Client: My target is the Bacillales immunity protein Imm6: MARSSKNKEELLLQSFDILKNNLENNSGKIQDIIVKIAKSNISLAIDMWRYVLTNGEAIIKRDGFHFTSGMLYSLERKIGSEEVIIILNENEDILEYVFGKSDSIYPSYIWDALRYGYIELAEKMYNLVKKNRYKEESLAQIVEEICDSFASEFDYIQDVDDDDDDSYEEEENQANEVASVLLKWVGNLKDKEAKARITVALIDYV

My starting design is this nanobody: DVQLQASGGGSVQAGGSLRLSCVASQNPSSFMTTGWYRQVPGSQRERVALILYSRIFYAGSVEGRFTISRDNAKNSIYLQMNNLKPEDSAVYYCRARNRDKYWGQGTQVTVSS

Here is the predicted structure of the unmutated complex.
């Protein structure tokens, strides 16, 4: 006998096969199917997502920001933020669609890539955002938001650590590695005020 | 409030294996660090294994013998302990940390020669 999750997956796949013939009217249910499958079969969920991206251009034009951001948000809630980052790291075509085609900007995903140690992925995301011809002000705002998240996450490392926790070294090393990347991005900004505000936020790492 | 429940301790002969489990009240990936510590009476608590986001670190004395892992769907953190030595006898604690530290109750591991 197949497991209960395997039976649910088969029913969801059958439903997807029917609903995909009318993507325009079924986009919400298609998103729900993909997110539910991702819990037990990430590979299948990604194939389904790729199908929608390839064949659902009218949905994407009409509801593109809401569908893409809704998918990412729902996946994050279902399988966790690190698993979303792994999906983006392993599926460059989806990554390039999300960050490369849309005017939408997802600075929290760049921050997640950085804090989870996916430095090459974070650089790809940053370069895709930069290449999308965003105004300098928009790029500066994105970089500043990421730097504020970094400062907020690691501010306690600069304070007195507790007496019995020597793992501080690894957290500090991680913070220094991420700060190195961020300082490089800040150095490339033209917005002098944003640069100044960010320099203050990162001063302990200069 | 974060709660951690450690289990899986027991008595084993040298060369044996044990698997410790720690169930968290929330997804372990939401913490900056999760890990296992141990304490022998009269000594300070020492770090055995750490997951820092996605990176893993081990104490030198257990490297190659112990494996830390995480199952986010089950809110669980594990420590597989192989080739156990009498020196590994201690109370083992799981810990999770963001800004605050959260400790589980200890589970006793006793390795007899």
């Amino acid at each position: 006998m197949a497991r209960s999750s395997k039976n649910k997956e088969e029913l969801l796949l059958q439903s997807f096969d029917i609903l995909k013939n009318n993507l325009e009217n079924n986009s919400g249910k298609i998103q729900d199917i993909i997110v539910k499958i991702a819990k037990s079969n990430i590979s299948l969920a990604i194939d389904m997502w790729r199908y929608v991206l390839t064949n659902g251009e009218a949905i994407i034009k009409r509801d593109g920001f809401h569908f893409t951001s809704g998918m990412l948000y729902s996946l994050e809630r279902k399988i966790g933020s690190e698993e979303v980052i792994i999906i983006l790291n392993e599926n460059e075509d989806i990554l390039e669609y999300v960050f490369g085609k849309s005017d939408s900007i997802y600075p929290s995903y760049i921050w997640d890539a950085l804090r989870y140690g996916y430095i090459e992925l974070a650089e790809k995301m940053y370069n895709l955002v930069k290449k999308n011809r965003y105004k300098e002000e928009s790029l500066a705002q994105i970089v500043e938001e990421i730097c504020d998240s970094f400062a907020s996450e690691f501010d306690y490392i600069q304070d007195v650590d507790d007496d019995d926790d020597d793992s501080y070294e690894e957290e500090e090393n991680q913070a220094n590695e991420v700060a190195s990347v961020l300082l490089k991005w800040v150095g490339n900004l033209k917005d002098k005020e944003a640069k100044a505000r960010i320099t203050v936020a990162l001063i302990d790492y200069v | 409030d974060v709660q951690l429940q450690a289990s899986g301790g027991g008595s084993v002969q040298a060369g044996g294996s044990l698997r410790l489990s720690c169930v968290a009240s929330q997804n372990p990936s939401s913490f900056m660090t999760t890990g296992w510590y141990r304490q022998v009476p009269g000594s300070q608590r020492e770090r055995v294994a750490l997951i820092l986001y996605s990176r893993i670190f081990y104490a030198g004395s257990v490297e190659g013998r112990f494996t830390i892992s995480r199952d986010n769907a089950k809110n669980s953190i594990y420590l597989q302990m192989n080739n156990l030595k009498p020196e590994d006898s201690a109370v083992y604690y799981c810990r999770a940390r963001n800004r605050d530290k959260y400790w589980g109750q200890g589970t006793q591991v006793t390795v007899s020669s």

How does it sit?

Consultant: Its loops meet a largely acidic surface. Numbering each chain sequentially, rather than by an antibody scheme, binder Met32 in CDR1 rests against target Phe154, Tyr156 and Glu171. CDR2 lies across helices, from target Tyr116 to Glu177, while basic side chains in CDR3 pair with target aspartates. All the complexes here are computer models, and every outcome is a prediction drawn from them, not a measurement.

Client: Does the design with binder Phe57 to Ser bind less or more avidly than the start, our incumbent?

Consultant: Far less avidly, by prediction. This CDR2 ring lies against target Glu170, and with serine the binder cannot be placed reliably. The ring may help seat the loop in this particular design.

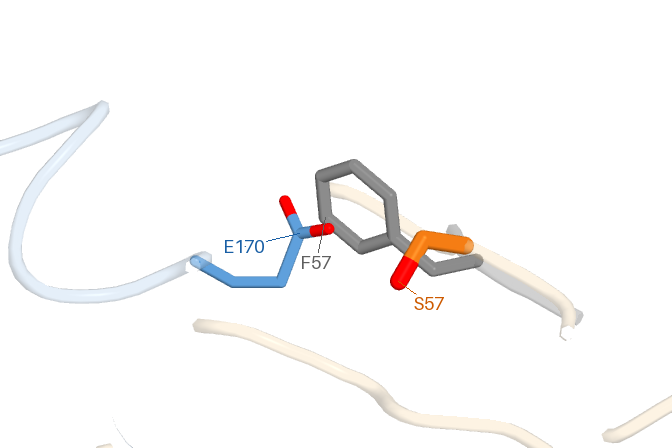
Phe57 to Ser beside target Glu170, with the old side chain gray, the new one orange and the target blue. Each close-up shows one of several predicted models, with close polar atoms joined by dashes; the text follows the consensus of the predictions, so the two can differ.

Client: Do Leu50 to Asn, Tyr53 to Val and Ser54 to Lys together make the association less stable?

Consultant: Yes, the modelled association is much less stable. In the incumbent's CDR2, Leu50 touches target Ser167, Tyr53 hydrogen-bonds to target Glu153, and Ser54 to the backbone of target Tyr116. No convincing complex emerges after the replacements, and the blame cannot be divided among them.

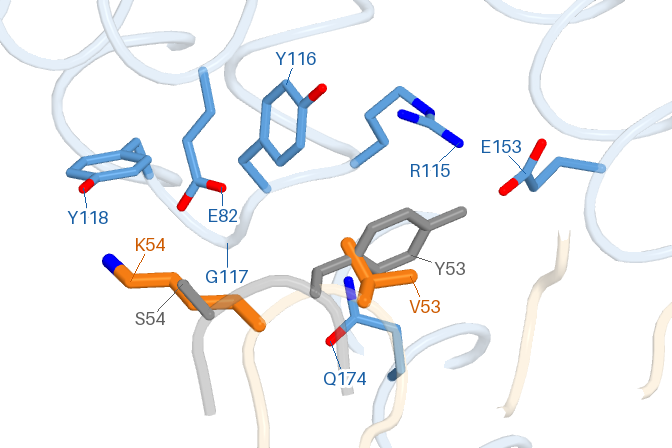
Tyr53 to Val and Ser54 to Lys near target Glu82, Arg115, Tyr116 and Glu153.

Client: Assume Ser30 to Leu is introduced. Is binding predicted to drop?

Consultant: No, it's predicted to stay about level. Neither side chain at this CDR1 position keeps in contact with the target, so the extra bulk presumably has nothing to grip. Ser30 stays.

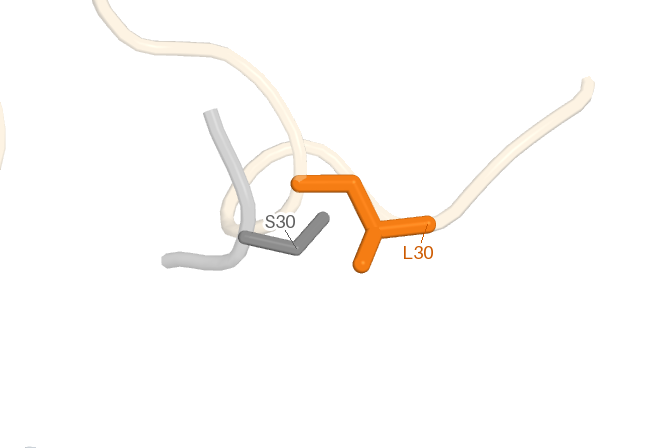
Ser30 to Leu, with no target residue close enough to draw.

Client: Would you keep Arg55 to Thr or drop it?

Consultant: Drop it; predicted binding suffers badly. Arg55 in CDR2 forms a salt bridge with target Glu177. Threonine is short and neutral, which probably explains why this design finds no dependable fit.

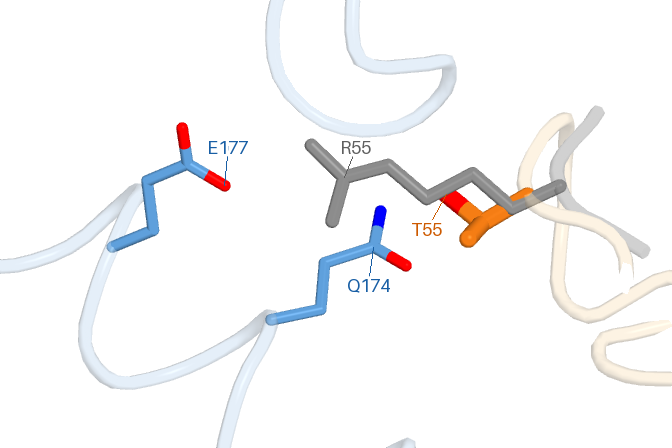
Arg55 to Thr beside target Gln174 and Glu177.

Client: Is Met32 to Trp bad news for binding?

Consultant: Yes, very bad news in the models. Flexible methionine fits against target Phe154, Tyr156 and Glu171. A large, rigid indole may not fit there, and the binder's placement becomes uncertain.

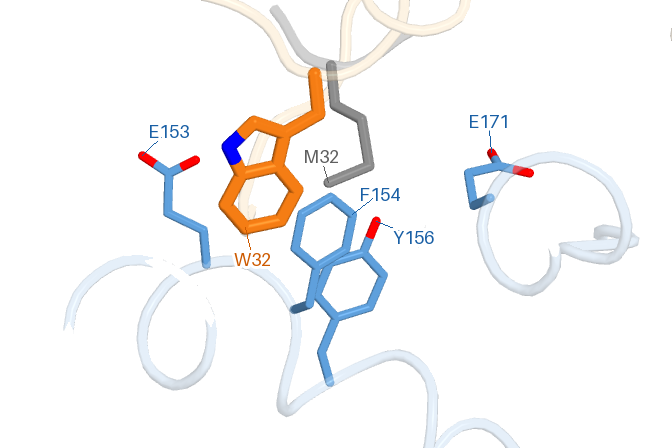
Met32 to Trp among target Glu153, Phe154, Tyr156 and Glu171.

Client: Does Arg97 to Phe bind less or more avidly than the incumbent?

Consultant: Less avidly, the prediction says. Arg97 in CDR3 leans on target Tyr156 and pairs with target Asp165. The new design has no trustworthy arrangement, plausibly because a ring offers packing but no charge. The start remains the incumbent.

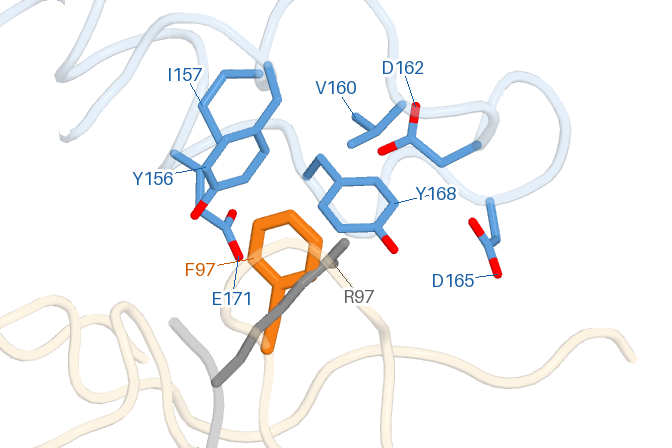
Arg97 to Phe near target Tyr156, Asp165, Tyr168 and Glu171.

Client: Do Tyr53 to Val, Ser54 to Lys and Arg95 to Gln make the association less stable?

Consultant: No, it's predicted to become more stable, and this is the new incumbent. Val53 still lies against target Arg115 and Tyr116 but loses the hydrogen bond to Glu153. Lys54 touches target Glu82 and Tyr116 without serine's backbone bond. In CDR3, Gln95 lets go of target Asp165 and Ser167. Meanwhile, binder Thr33 gains a hydrogen bond to target Glu171, and binder Arg97 gains a salt bridge to that glutamate and a bond to the backbone of target Ser167.

The same CDR2 pair fares badly alongside Asn50, so keeping Leu50, introducing Gln95, or both may matter. No single replacement earns the credit.

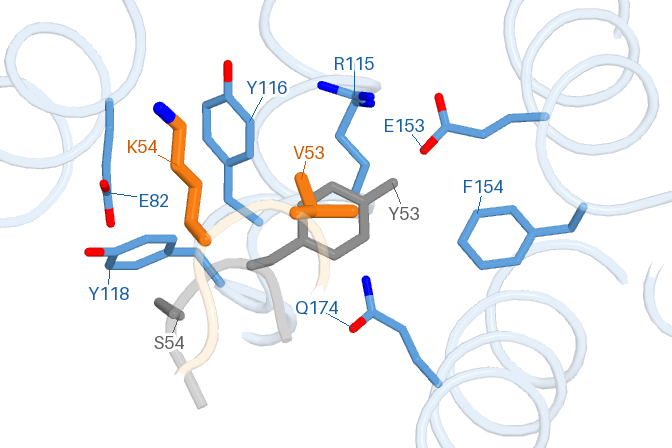
Tyr53 to Val and Ser54 to Lys near target Glu82, Arg115, Tyr116 and Tyr118.

Client: Assume Leu52 to Ser is added. Is binding predicted to drop?

Consultant: Yes, it's predicted to drop. Leu52 in CDR2 spans target Glu170, Glu171 and Gln174, whereas serine reaches only Glu170. Some contacts appear elsewhere, but binder Arg47 and Phe57 lose their hold on target Glu170. Even glutamates have hydrocarbon stems, and these seem to prefer a nonpolar neighbour.

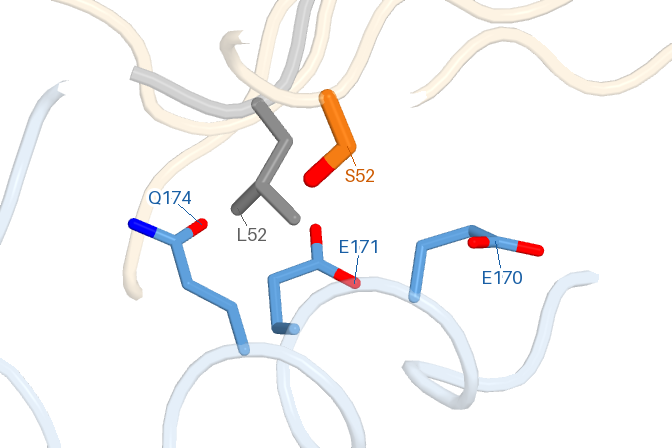
Leu52 to Ser facing target Glu170, Glu171 and Gln174.

Client: Would you keep or drop Arg99 to Leu?

Consultant: Drop it; computed binding suffers severely. In the incumbent, this CDR3 arginine lies on target Tyr156, pairs with target Asp159, and hydrogen-bonds through its backbone to target Tyr168. Leucine leaves no credible docking, suggesting that hydrophobic bulk cannot stand in for arginine's charge and reach.

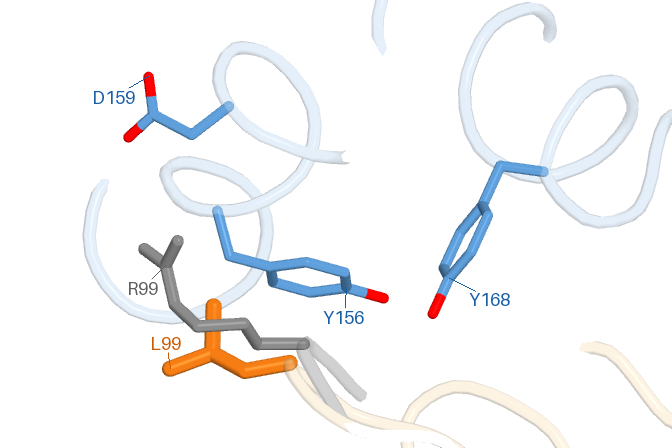
Arg99 to Leu, laid onto the earlier design's pose, near target Tyr156, Asp159 and Tyr168.

Client: Is Leu52 to Val bad news for binding?

Consultant: No, it's predicted to be good news, and this becomes the incumbent. Valine keeps target Glu170 and Glu171, while binder Val53 takes over target Gln174 and leaves Arg115. Binder Ser29 now reaches target Glu82, and binder Met32 trades target Glu153 for Ile157, although framework Arg47 loses its salt bridge. Given the serine result, I infer that a smaller side chain helps provided it stays nonpolar.

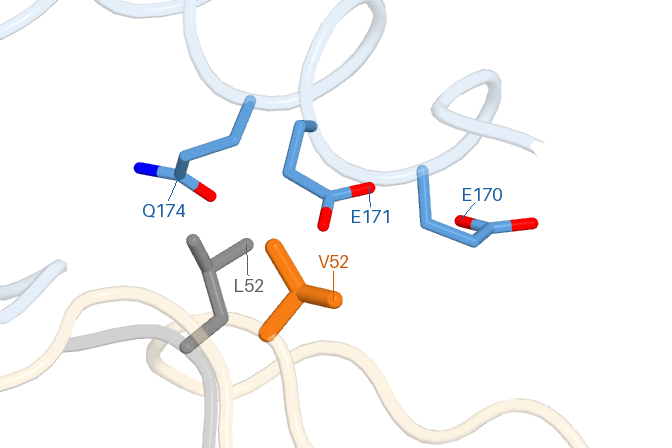
Leu52 to Val facing target Glu170, Glu171 and Gln174.

Client: With Met32 to Phe, Lys54 to Val and Gln95 to Met, is binding less or more avid?

Consultant: It's expected to be far less avid. In the incumbent, Met32 nestles among target Phe154, Ile157, Glu171 and Gln174, Lys54 meets target Gly117, and Gln95 only grazes target Asp166. The new design has no well-defined placement. An aromatic at 32 recalls the tryptophan result, but any of these replacements could be responsible.

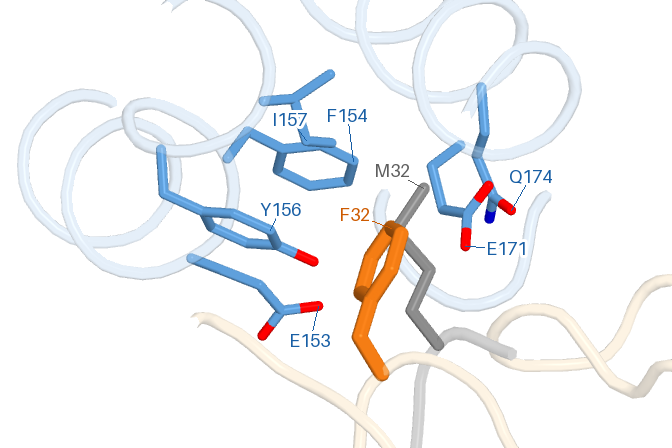
Met32 to Phe among target Phe154, Tyr156, Ile157 and Glu171.

Client: Does Phe57 to Ser, made on the present incumbent, leave the association less stable?

Consultant: No, the modelled association becomes more stable, so we carry Ser57 forward. The ring now only brushes target Glu170, as does serine. With the replacement, binder Arg55 gains a salt bridge to that glutamate, and binder Met32 gains contact with target Tyr156. Perhaps a ring that supports the starting design has become an obstacle for Arg55. The same replacement can reverse its effect once its neighbours change.

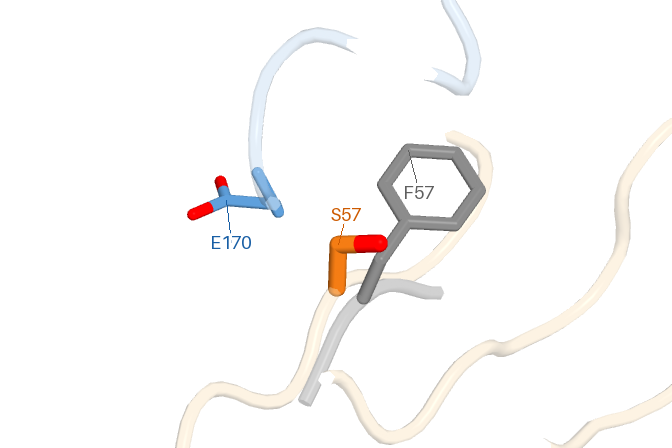
Phe57 to Ser beside target Glu170.

Client: Assume Lys54 to Ile is introduced. Is binding predicted to drop?

Consultant: Yes, a drop is predicted. Lysine lies along target loop residues Gly117 and Tyr118, while isoleucine meets target Glu82 and Tyr116 instead. Despite gains elsewhere, binder Val52 and Arg55 both lose target Glu170, and binder Val53 loses target Gln174. The branched side chain may pull CDR2 out of register.

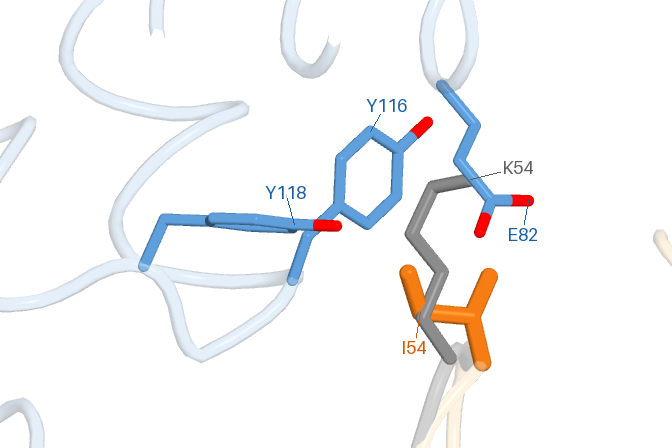
Lys54 to Ile, with the old binder laid onto the new pose, near target Glu82, Tyr116 and Tyr118.

Client: Would you keep Ser29 to Ala or drop it?

Consultant: Either way; predicted binding hardly shifts, so the incumbent stands. Ser29 in CDR1 rests on target Glu82, and alanine skims target Glu82 and Tyr116. The hydroxyl apparently contributes little.

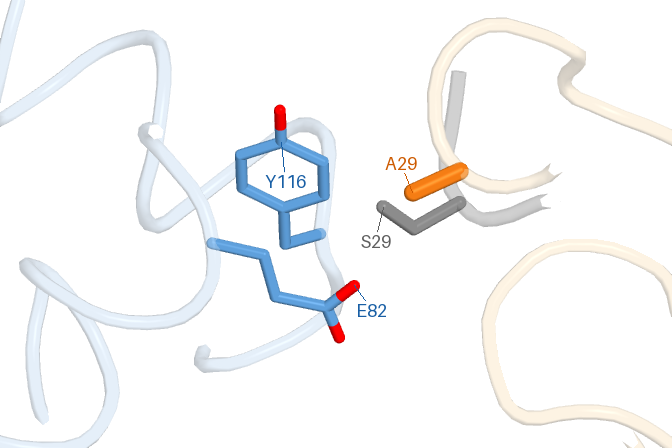
Ser29 to Ala near target Glu82 and Tyr116.

Client: Are Ser29 to Phe, Arg99 to Leu and Lys101 to His bad news together?

Consultant: Yes, very bad news for predicted binding. In the incumbent, Ser29 touches target Glu82, Arg99 pairs with target Asp155 and lies on Tyr156, and Lys101 in CDR3 scarcely reaches target Tyr168. The altered binder has no reliable position. Leu99 is the likely culprit, since it does harm alone in an earlier design, though the others may contribute.

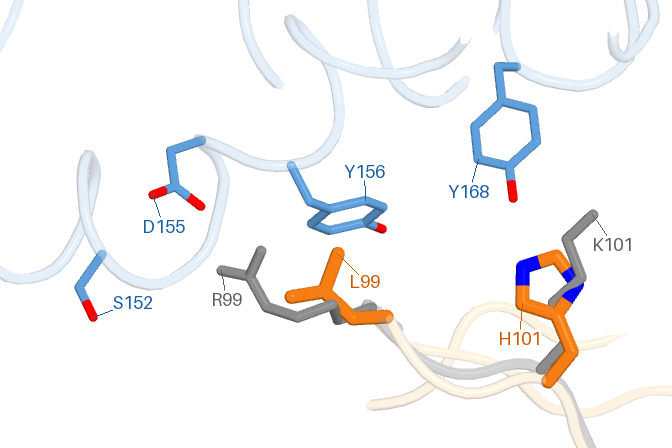
Arg99 to Leu and Lys101 to His, laid onto the earlier design's pose, near target Asp155, Tyr156 and Tyr168.

Client: Which design is best overall?

Consultant: The one carrying Val52, Val53, Lys54, Ser57 and Gln95. It is predicted to bind far better than the start, with moderate confidence in its interface: DVQLQASGGGSVQAGGSLRLSCVASQNPSSFMTTGWYRQVPGSQRERVALIVVKRISYAGSVEGRFTISRDNAKNSIYLQMNNLKPEDSAVYYCQARNRDKYWGQGTQVTVSS

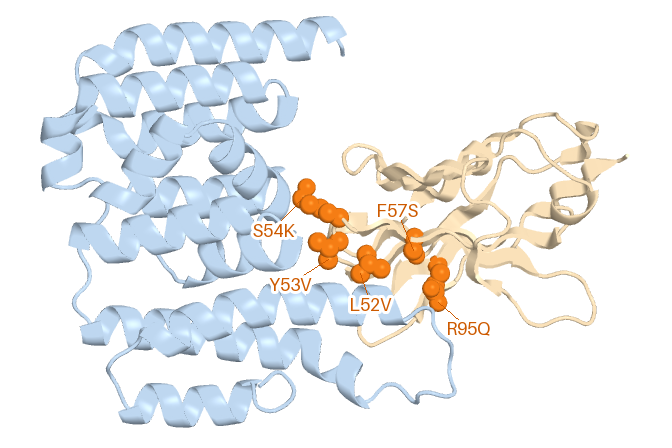
The final complex, with the target pale blue, the binder pale orange and side chains that differ from the start as orange spheres.

Client: What does this target want from a binder?

Consultant: The predictions favor arginines facing its acidic side chains: binder Arg55 with target Glu170 and Glu177, Arg97 with target Glu171, and Arg99 with target Asp155. The latter two also lie against target Tyr168 and Tyr156, respectively. Binder Thr33 and framework Asn72 add hydrogen bonds to target Glu171 and Glu82.

For packing, they favor flexible Met32 against target Phe154, Tyr156 and Ile157, and a compact nonpolar valine at 52. Val53 is accommodated against target Tyr116, lysine beats isoleucine at 54, and serine helps at 57 only in the remodelled interface. Binder positions 29 and 30 tolerate the single replacements tried, without gain. The models argue against neutral replacements for those three arginines, a bulky aromatic at 32, and a small polar side chain at 52.